A nanobody against an ASCH domain-containing protein

The surface this nanobody covered on its target, an ASCH domain-containing protein, was built around a group of β-strands carrying aromatic, aliphatic and charged side chains. Beside them lay the target's N-terminus, part of a helix and a proline-rich C-terminal loop. All structures and outcomes here were computed, with effects on binding inferred from models of the complex and never measured.

Target sequence: MKTLKFKPYFFEPLRSRKKMSTIRKSDKGLKKGDLVECWFEGTGFCLLRVVRRVEQVKFKDLKHNHAWFEGYRHVDLLKHELKSIYPDICGDTVLFQIIFERPTLPLQPFKIK

Starting nanobody: QVKLEESGGGSVQAGGSLRLSCAASGHTYRIYAMGWFRQVPGKEREGVARIRIADGRTWYADSVRDRFTISQDNAKNTVYLQMNSLKLEDTAIYYCTLVRRDPEDPDVLMSVWGQGTQVTVSS

Modelled complex:
């Protein structure tokens, strides 16, 4: 089962799809079509997503489209957040943008009463 | 308003077997998955086994693969964890978990946890 961990403050941006991706230092073994459970630390909440694609990119090569998927208006805001998350990040650091879409699974799971 | 009742824990010698049960009661709609986590005191909880209700797909931690089997009885809203070939490192508190879908946003899941049951494996 594929999972990702998030800080709690990412729940609403991810749920609302303002944030449609996550940027990590590895691809987390994820590929197109994988169903991923996004767990929000300490909350007991999870969000279901499907991996649309995984894109490799260097920190220095981040552009507006990467920031847009992350829910930022400007790439400088994205870079500032990434430096806060990864203090050792530099221009040549290789990153992986995992882009999500909504799952097509049935909306009404098993009911008992 | 979902309650989880765990049973079947206890002490067993290494190489032995135990079967854990977890019965869900109350408002048990929109169950996405049920499963088991375990925790050794002073360490983080780790996932052990899980079954997705809609299609019966199972997942196991590598450390228990081929030794533990998760199954469900839909008529009883119950899941079982058959634990075979138990090892000293399997000693932990085992927590039943239930994951259900939010009715207003079906991509959102909420977890419910049992109180835990002790499993102790001795040599």
């Amino acid at each position: 089962m594929k999972t990702l961990k998030f800080k709690p403050y990412f729940f609403e941006p991810l749920r609302s799809r303002k944030k449609m991706s996550t940027i990590r230092k590895s691809d987390k073994g994820l590929k197109k079509g994988d169903l991923v459970e996004c767990w929000f630390e300490g909350t007991g909440f999870c969000l279901l997503r499907v991996v649309r694609r995984v894109e490799q990119v260097k920190f220095k090569d981040l552009k507006h489209n990467h920031a847009w998927f992350e829910g930022y208006r400007h790439v400088d805001l994205l870079k500032h957040e990434l430096k806060s998350i990864y203090p050792d990040i530099c221009g040549d650091t290789v990153l992986f943008q995992i882009i999500f879409e909504r799952p097509t699974l049935p909306l009404q799971p098993f009911k008992i009463k | 308003q979902v309650k989880l009742e765990e049973s079947g824990g206890g002490s067993v010698q290494a190489g032995g077997s135990l079967r854990l049960s977890c019965a869900a009661s109350g408002h048990t709609y929109r169950i996405y998955a049920m499963g088991w986590f375990r925790q050794v005191p002073g360490k983080e909880r780790e996932g052990v086994a899980r079954i997705r209700i809609a299609d019966g797909r199972t997942w196991y931690a590598d450390s228990v693969r081929d030794r533990f089997t998760i199954s469900q009885d839909n008529a009883k809203n119950t899941v079982y964890l058959q634990m075979n070939s138990l090892k000293l490192e399997d000693t932990a508190i085992y927590y039943c978990t239930l994951v259900r879908r939010d009715p207003e946003d079906p991509d959102v899941l909420m977890s419910v946890w049992g109180q835990g049951t002790q499993v102790t494996v001795s040599s």

Residues are numbered sequentially along each chain, without an antibody numbering scheme. At the start, the binder's CDR3 ran alongside a target strand, making backbone hydrogen bonds to G44, C46 and L48. CDR2 reached the target's M1, E37 and F110, while CDR1 touched its L48 and K113. Each trial made one swap in the binder and was compared with the reference, meaning the best design up to that point.

Trial 1 made the swap R50Y in CDR2, and the modelled interface deteriorated sharply. The arginine had formed a salt bridge with the target's E37 and rested against its M1. With tyrosine, the model could not place the binder reliably. A neutral ring cannot pair charges with a glutamate, which was a plausible cause. The starting design remained the reference.

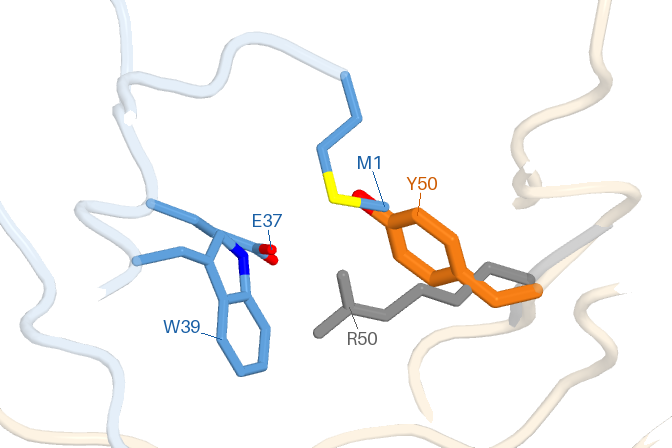
R50Y, with the variant laid onto the earlier design's pose near target M1, E37 and W39; in the close-ups the old side chain is gray, the new one orange and the target's residues blue. Here and below, any dashes link polar atoms that lie close in one sampled model; only those that persist from model to model count as bonds in the text.

In trial 2, Y29L in CDR1 left predicted affinity about where it was. The tyrosine had leaned on K113, the target's last residue, whereas the shorter leucine found no lasting partner. Chain ends are often mobile, so that contact may have been worth little. The reference kept its tyrosine.

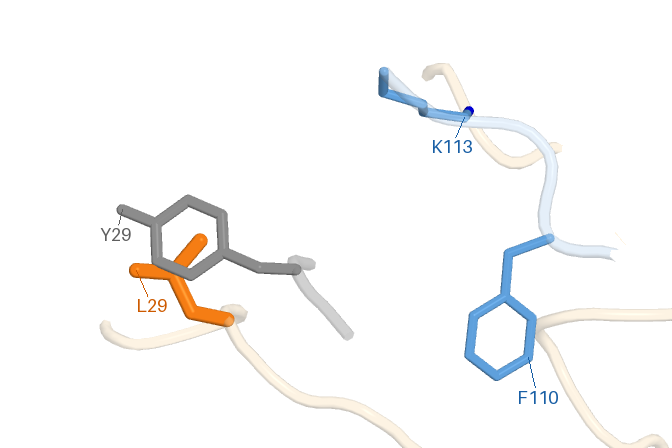
Y29L, shown with target F110 and K113.

Trial 3 tested M110K in CDR3, which was predicted to stabilize the complex. Both methionine and lysine lay against the target's F45, so the contacts did not explain the gain. Lysine can offer its hydrocarbon stem to an aromatic ring while leaving its charged tip in water, which might suit a partly exposed position. This variant became the reference.

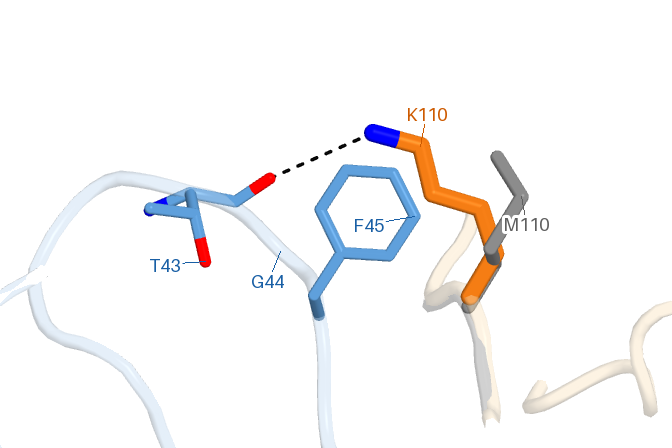
M110K, shown with target T43, G44 and F45.

R52W, the CDR2 swap of trial 4, was predicted to be tolerated, with no real gain. Arginine had only grazed the target's L35, and tryptophan settled against its M1 instead. Exchanging one peripheral contact for another apparently mattered little, and the swap was not carried forward.

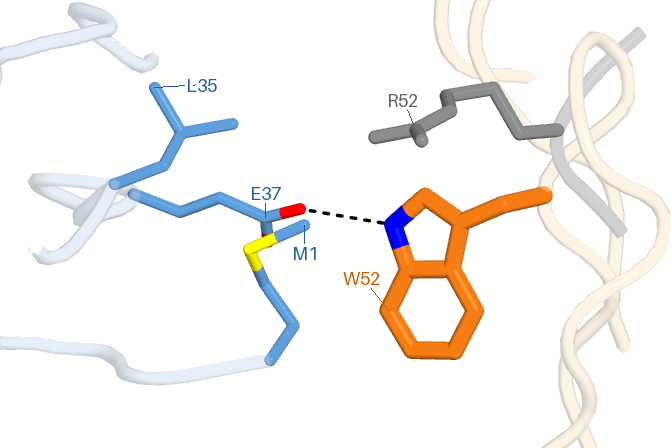
R52W, shown with target M1, L35 and E37.

With D107T in CDR3, in trial 5, the modelled interface improved. The aspartate had formed salt bridges with the target's R49 and R102. Threonine gave these up, but kept the backbone hydrogen bond to L48, hydrogen-bonded to R49 and nestled against the target's P103 and L105. Its hydroxyl and methyl groups seemed well matched to a site that was partly polar and partly greasy.

Contacts changed farther away too. The binder's R30 and I31 gained backbone hydrogen bonds to the target's F110, while the binder's D105 and V108 lost contacts with R15 and F11 on the target's helix. The benefit may therefore have come partly from this wider adjustment. The design carrying K110 and T107 became the reference.

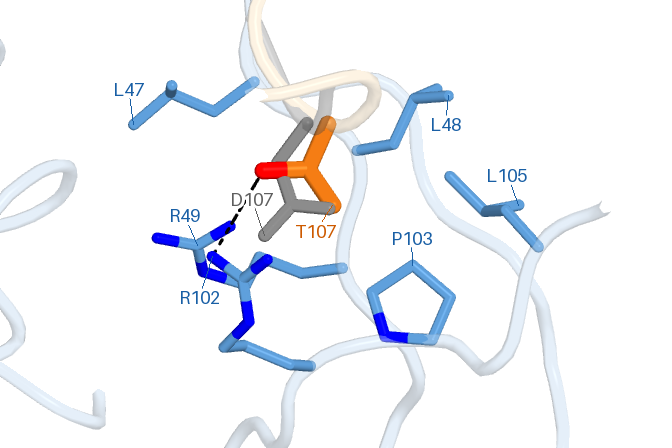
D107T, shown with target L48, R49, R102, P103 and L105.

Trial 6 put the same kind of swap, D55T, into CDR2, and predicted affinity fell steeply. Neither residue had a persistent contact with the target. Elsewhere, the binder's Y29 parted from the target's K111, and its T107 from the target's L105, but these losses hardly explained so large a drop. Aspartate often stabilizes tight turns, so the loop's own shape may have suffered. D55 stayed.

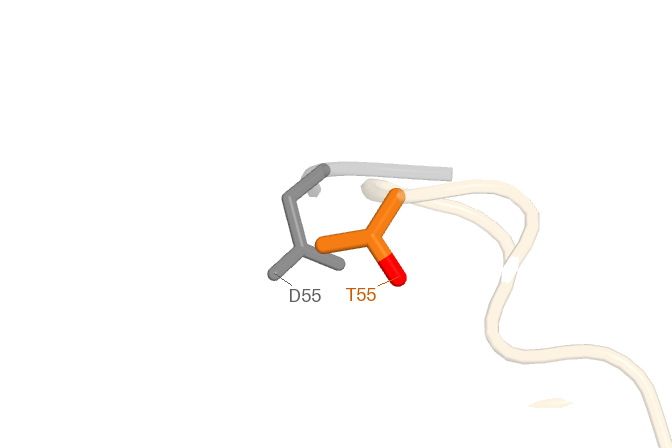
D55T, with no target residue close enough to be drawn.

In trial 7, T58W in CDR2 made the nanobody less likely to bind, by the model. Threonine had just brushed the target's M1, and the much larger tryptophan made no stable contact. Nearby, the binder's R50 traded the target's W39 for M1, and its R52 lost M1. The added bulk seemed to disturb its neighbours without contributing anything itself, and the reference was unchanged.

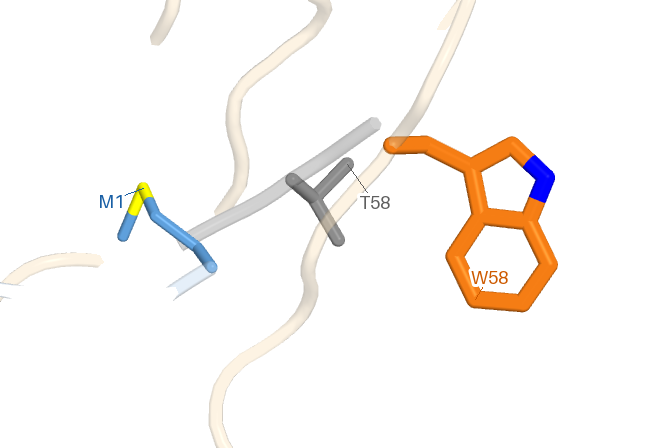
T58W, shown with target M1.

Trial 8 tried T107N in CDR3, a swap predicted to destabilize the complex. Asparagine kept the backbone bond to the target's L48 and the contact with P103, but lost the hydrogen bond to R49 and the contact with L105. In CDR1, I31 also let go of the target's F110 and I112. Like the original aspartate, asparagine lacks a methyl group and β-branching, which may be why both fared less well than threonine. T107 was retained.

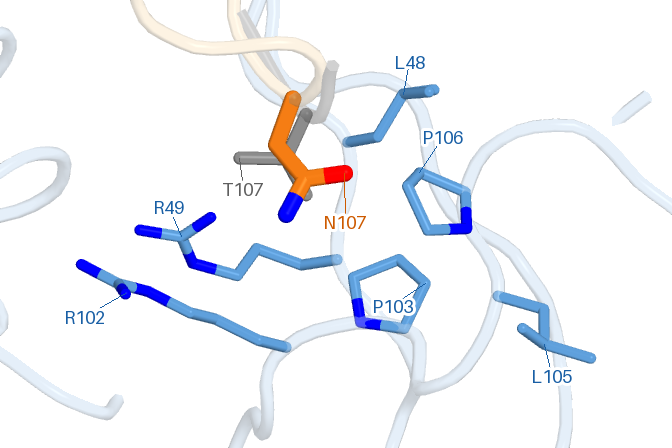
T107N, shown with target L48, R49, P103 and L105.

R50D, in trial 9, was predicted to be severely damaging. In the reference, this CDR2 arginine paired with the target's E37 and lay against its W39. Aspartate engaged neither, and the backbone bonds from the binder's R30 and I31 to the target's F110 disappeared as well. A short acidic side chain would lack arginine's reach and could repel the glutamate. New CDR3 contacts with the target's T43 and F45 did not compensate, and the swap was dropped.

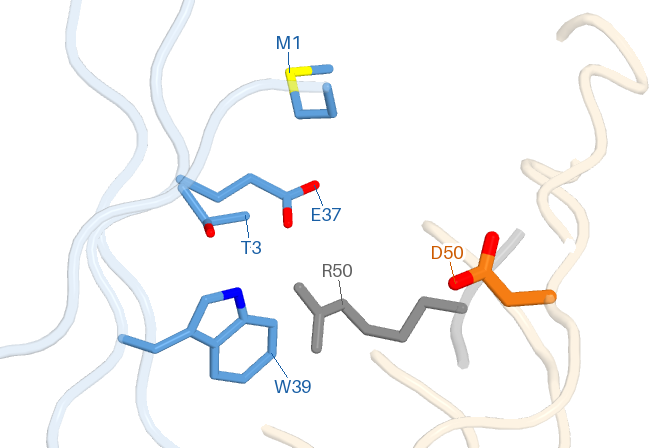
R50D, shown with target M1, T3, E37 and W39.

Trial 10 made the swap R50N, and predicted affinity again fell a long way. The arginine's contacts with the target's E37 and W39 gave way to a complex with no dependable arrangement. Because asparagine is neutral, repulsion alone could not account for the losses at this position. The missing length and positive charge were a likelier common cause, and R50 stayed.

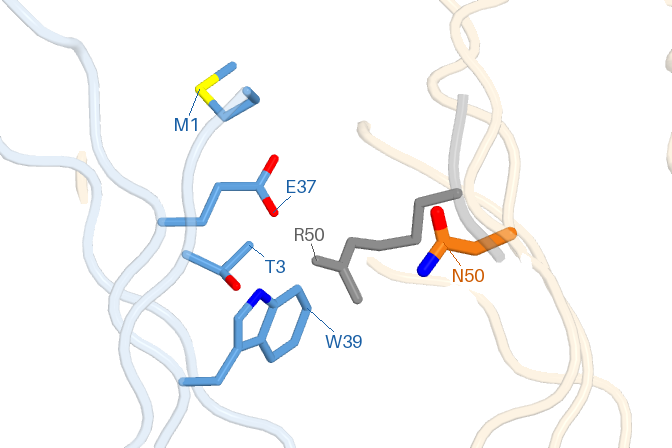
R50N, shown with target M1, T3, E37 and W39.

In trial 11, R30V in CDR1 made no appreciable difference to the modelled interface. Valine still touched the target's P109, although arginine's backbone bond to the target's F110 was gone. The salt bridge from the binder's R50 to the target's E37 also dropped out, a warning against attributing all of R50's value to that bridge. The reference kept R30.

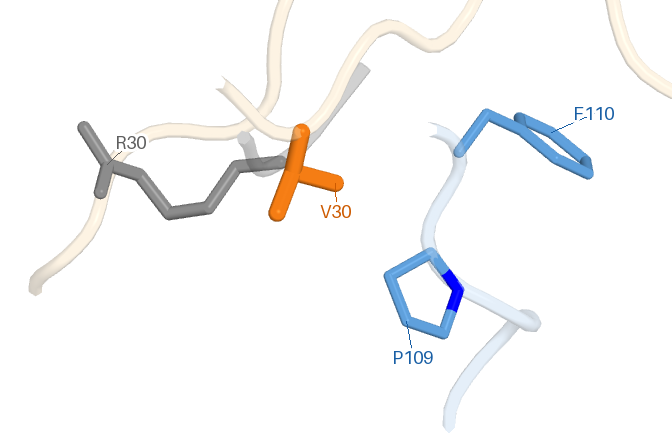
R30V, shown with target P109 and F110.

Trial 12 introduced R50W, which left the nanobody far less likely to bind, by the model. Where arginine had met the target's E37 and W39, tryptophan yielded no trustworthy placement of the binder. As with tyrosine, a large aromatic side chain apparently could not stand in for a flexible, positively charged one. The swap was discarded.

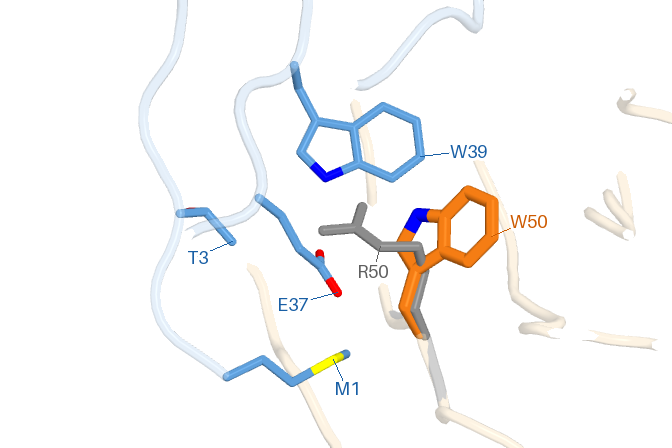
R50W, with the variant laid onto the earlier design's pose near target M1, T3, E37 and W39.

T107P, in trial 13, was predicted to destabilize the complex badly. Threonine had bonded to the target's L48 through its backbone and also engaged R49, P103 and L105; with proline, the binder's position became uncertain. Proline has no backbone NH and restricts the chain's geometry, so it probably disrupted the strand pairing that aspartate, threonine and asparagine had all preserved. The reference stood.

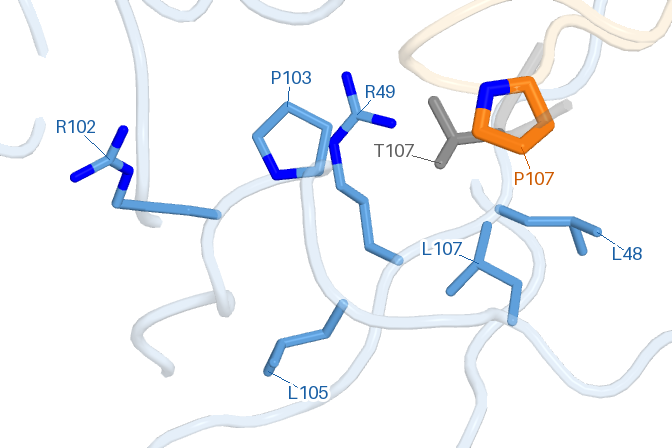
T107P, shown with target L48, R49, P103 and L105.

In trial 14, Y32E in CDR1 caused the modelled interface to deteriorate markedly. The tyrosine had hydrogen-bonded to the target's E37 and fitted against E37, L48 and F110. The glutamate variant gave no convincing complex. It removed both ring and hydroxyl and would have brought a negative charge close to E37, any of which could have contributed. Y32 was kept.

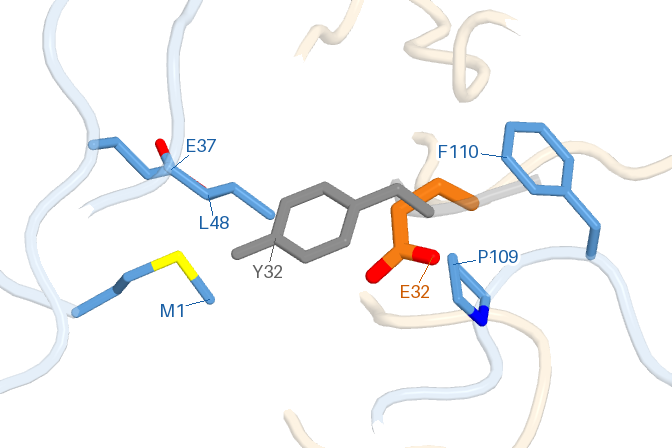
Y32E, shown with target E37, L48 and F110.

Trial 15 tested Y32F, and predicted affinity fell heavily. Of the tyrosine's partners on the target, phenylalanine kept only L48, and the binder shifted, with its I31 leaving the target's I112 and its R50 leaving W39. These side chains differ only by a hydroxyl, so its bond to the target's E37 probably helped hold the binder in register. The ring alone was not enough, and the reference was unchanged.

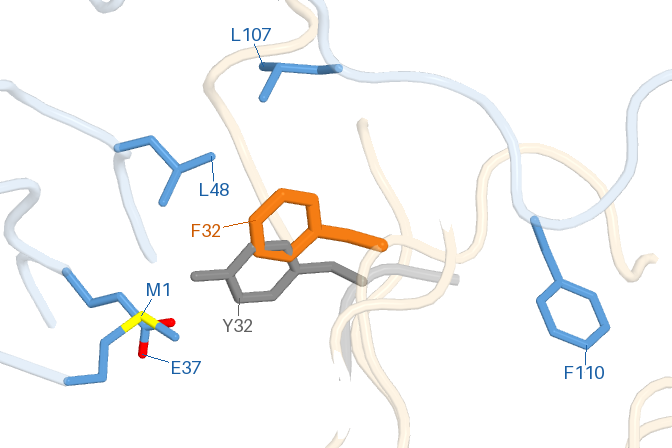
Y32F, shown with target E37, L48 and F110.

Trial 16 made the swap R50P, predicted to be highly damaging. The model could not settle on a binding position once the arginine that met the target's E37 and W39 was gone. Proline shared the other replacements' lack of a long, positive side chain, and may also have distorted the binder's local backbone. It was not adopted.

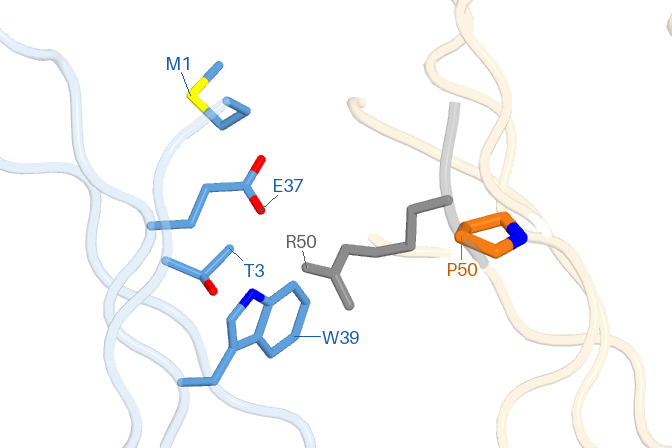
R50P, shown with target M1, T3, E37 and W39.

In trial 17, S111Q in CDR3 was predicted to be roughly neutral. Glutamine preserved the backbone pairing with the target's G44, lost serine's additional hydrogen bond to that residue and reached the target's W39. Meanwhile, the binder's R50 moved from W39 to M1. The gains and losses seemed to cancel, and the reference kept serine.

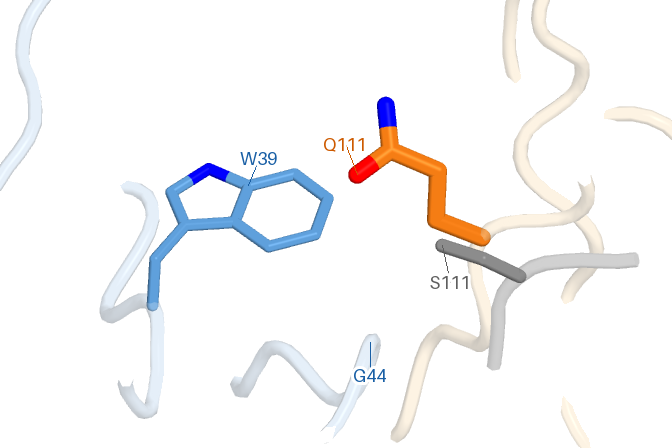
S111Q, shown with target W39 and G44.

The best design overall was therefore the one from trial 5, carrying M110K and D107T. Its modelled interface was far better than that of the starting design, although the prediction was only moderately confident.

Final nanobody: QVKLEESGGGSVQAGGSLRLSCAASGHTYRIYAMGWFRQVPGKEREGVARIRIADGRTWYADSVRDRFTISQDNAKNTVYLQMNSLKLEDTAIYYCTLVRRDPEDPTVLKSVWGQGTQVTVSS

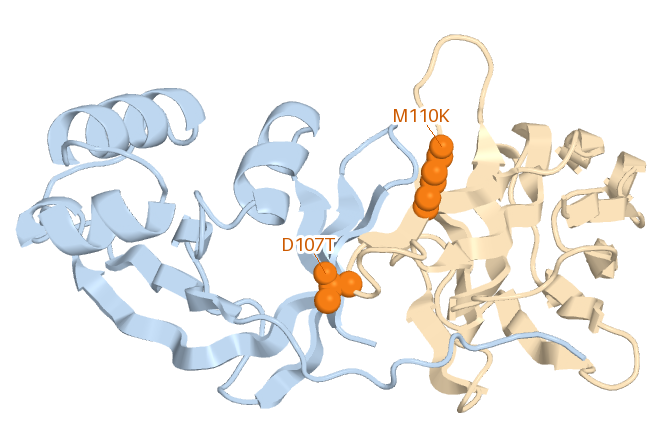
The whole final complex, with the target pale blue, the binder pale orange and the side chains that differ from the start as orange spheres.

For this target, the predictions favored a CDR3 that paired its backbone with the target's G44, C46 and L48. Within that loop, binder position 107 did best with threonine, small and β-branched, offering a hydrogen bond to the target's R49 and a nonpolar face to its P103 and L105. At binder position 110, lysine was preferred to methionine against the target's F45. Around the target's E37, the models favored the long, positive side chain of binder R50, which also met W39, and both the ring and hydroxyl of binder Y32.

Binder positions 29, 30, 52 and 111 each tolerated the one alternative tried, without predicted benefit. The predictions argued against replacing R50 with an aromatic, short polar or acidic residue or proline, against removing the hydroxyl of Y32, and against asparagine or especially proline at 107. They also disfavored tryptophan at 58 and threonine at 55, where the original aspartate appeared to matter despite having no steady partner on the target.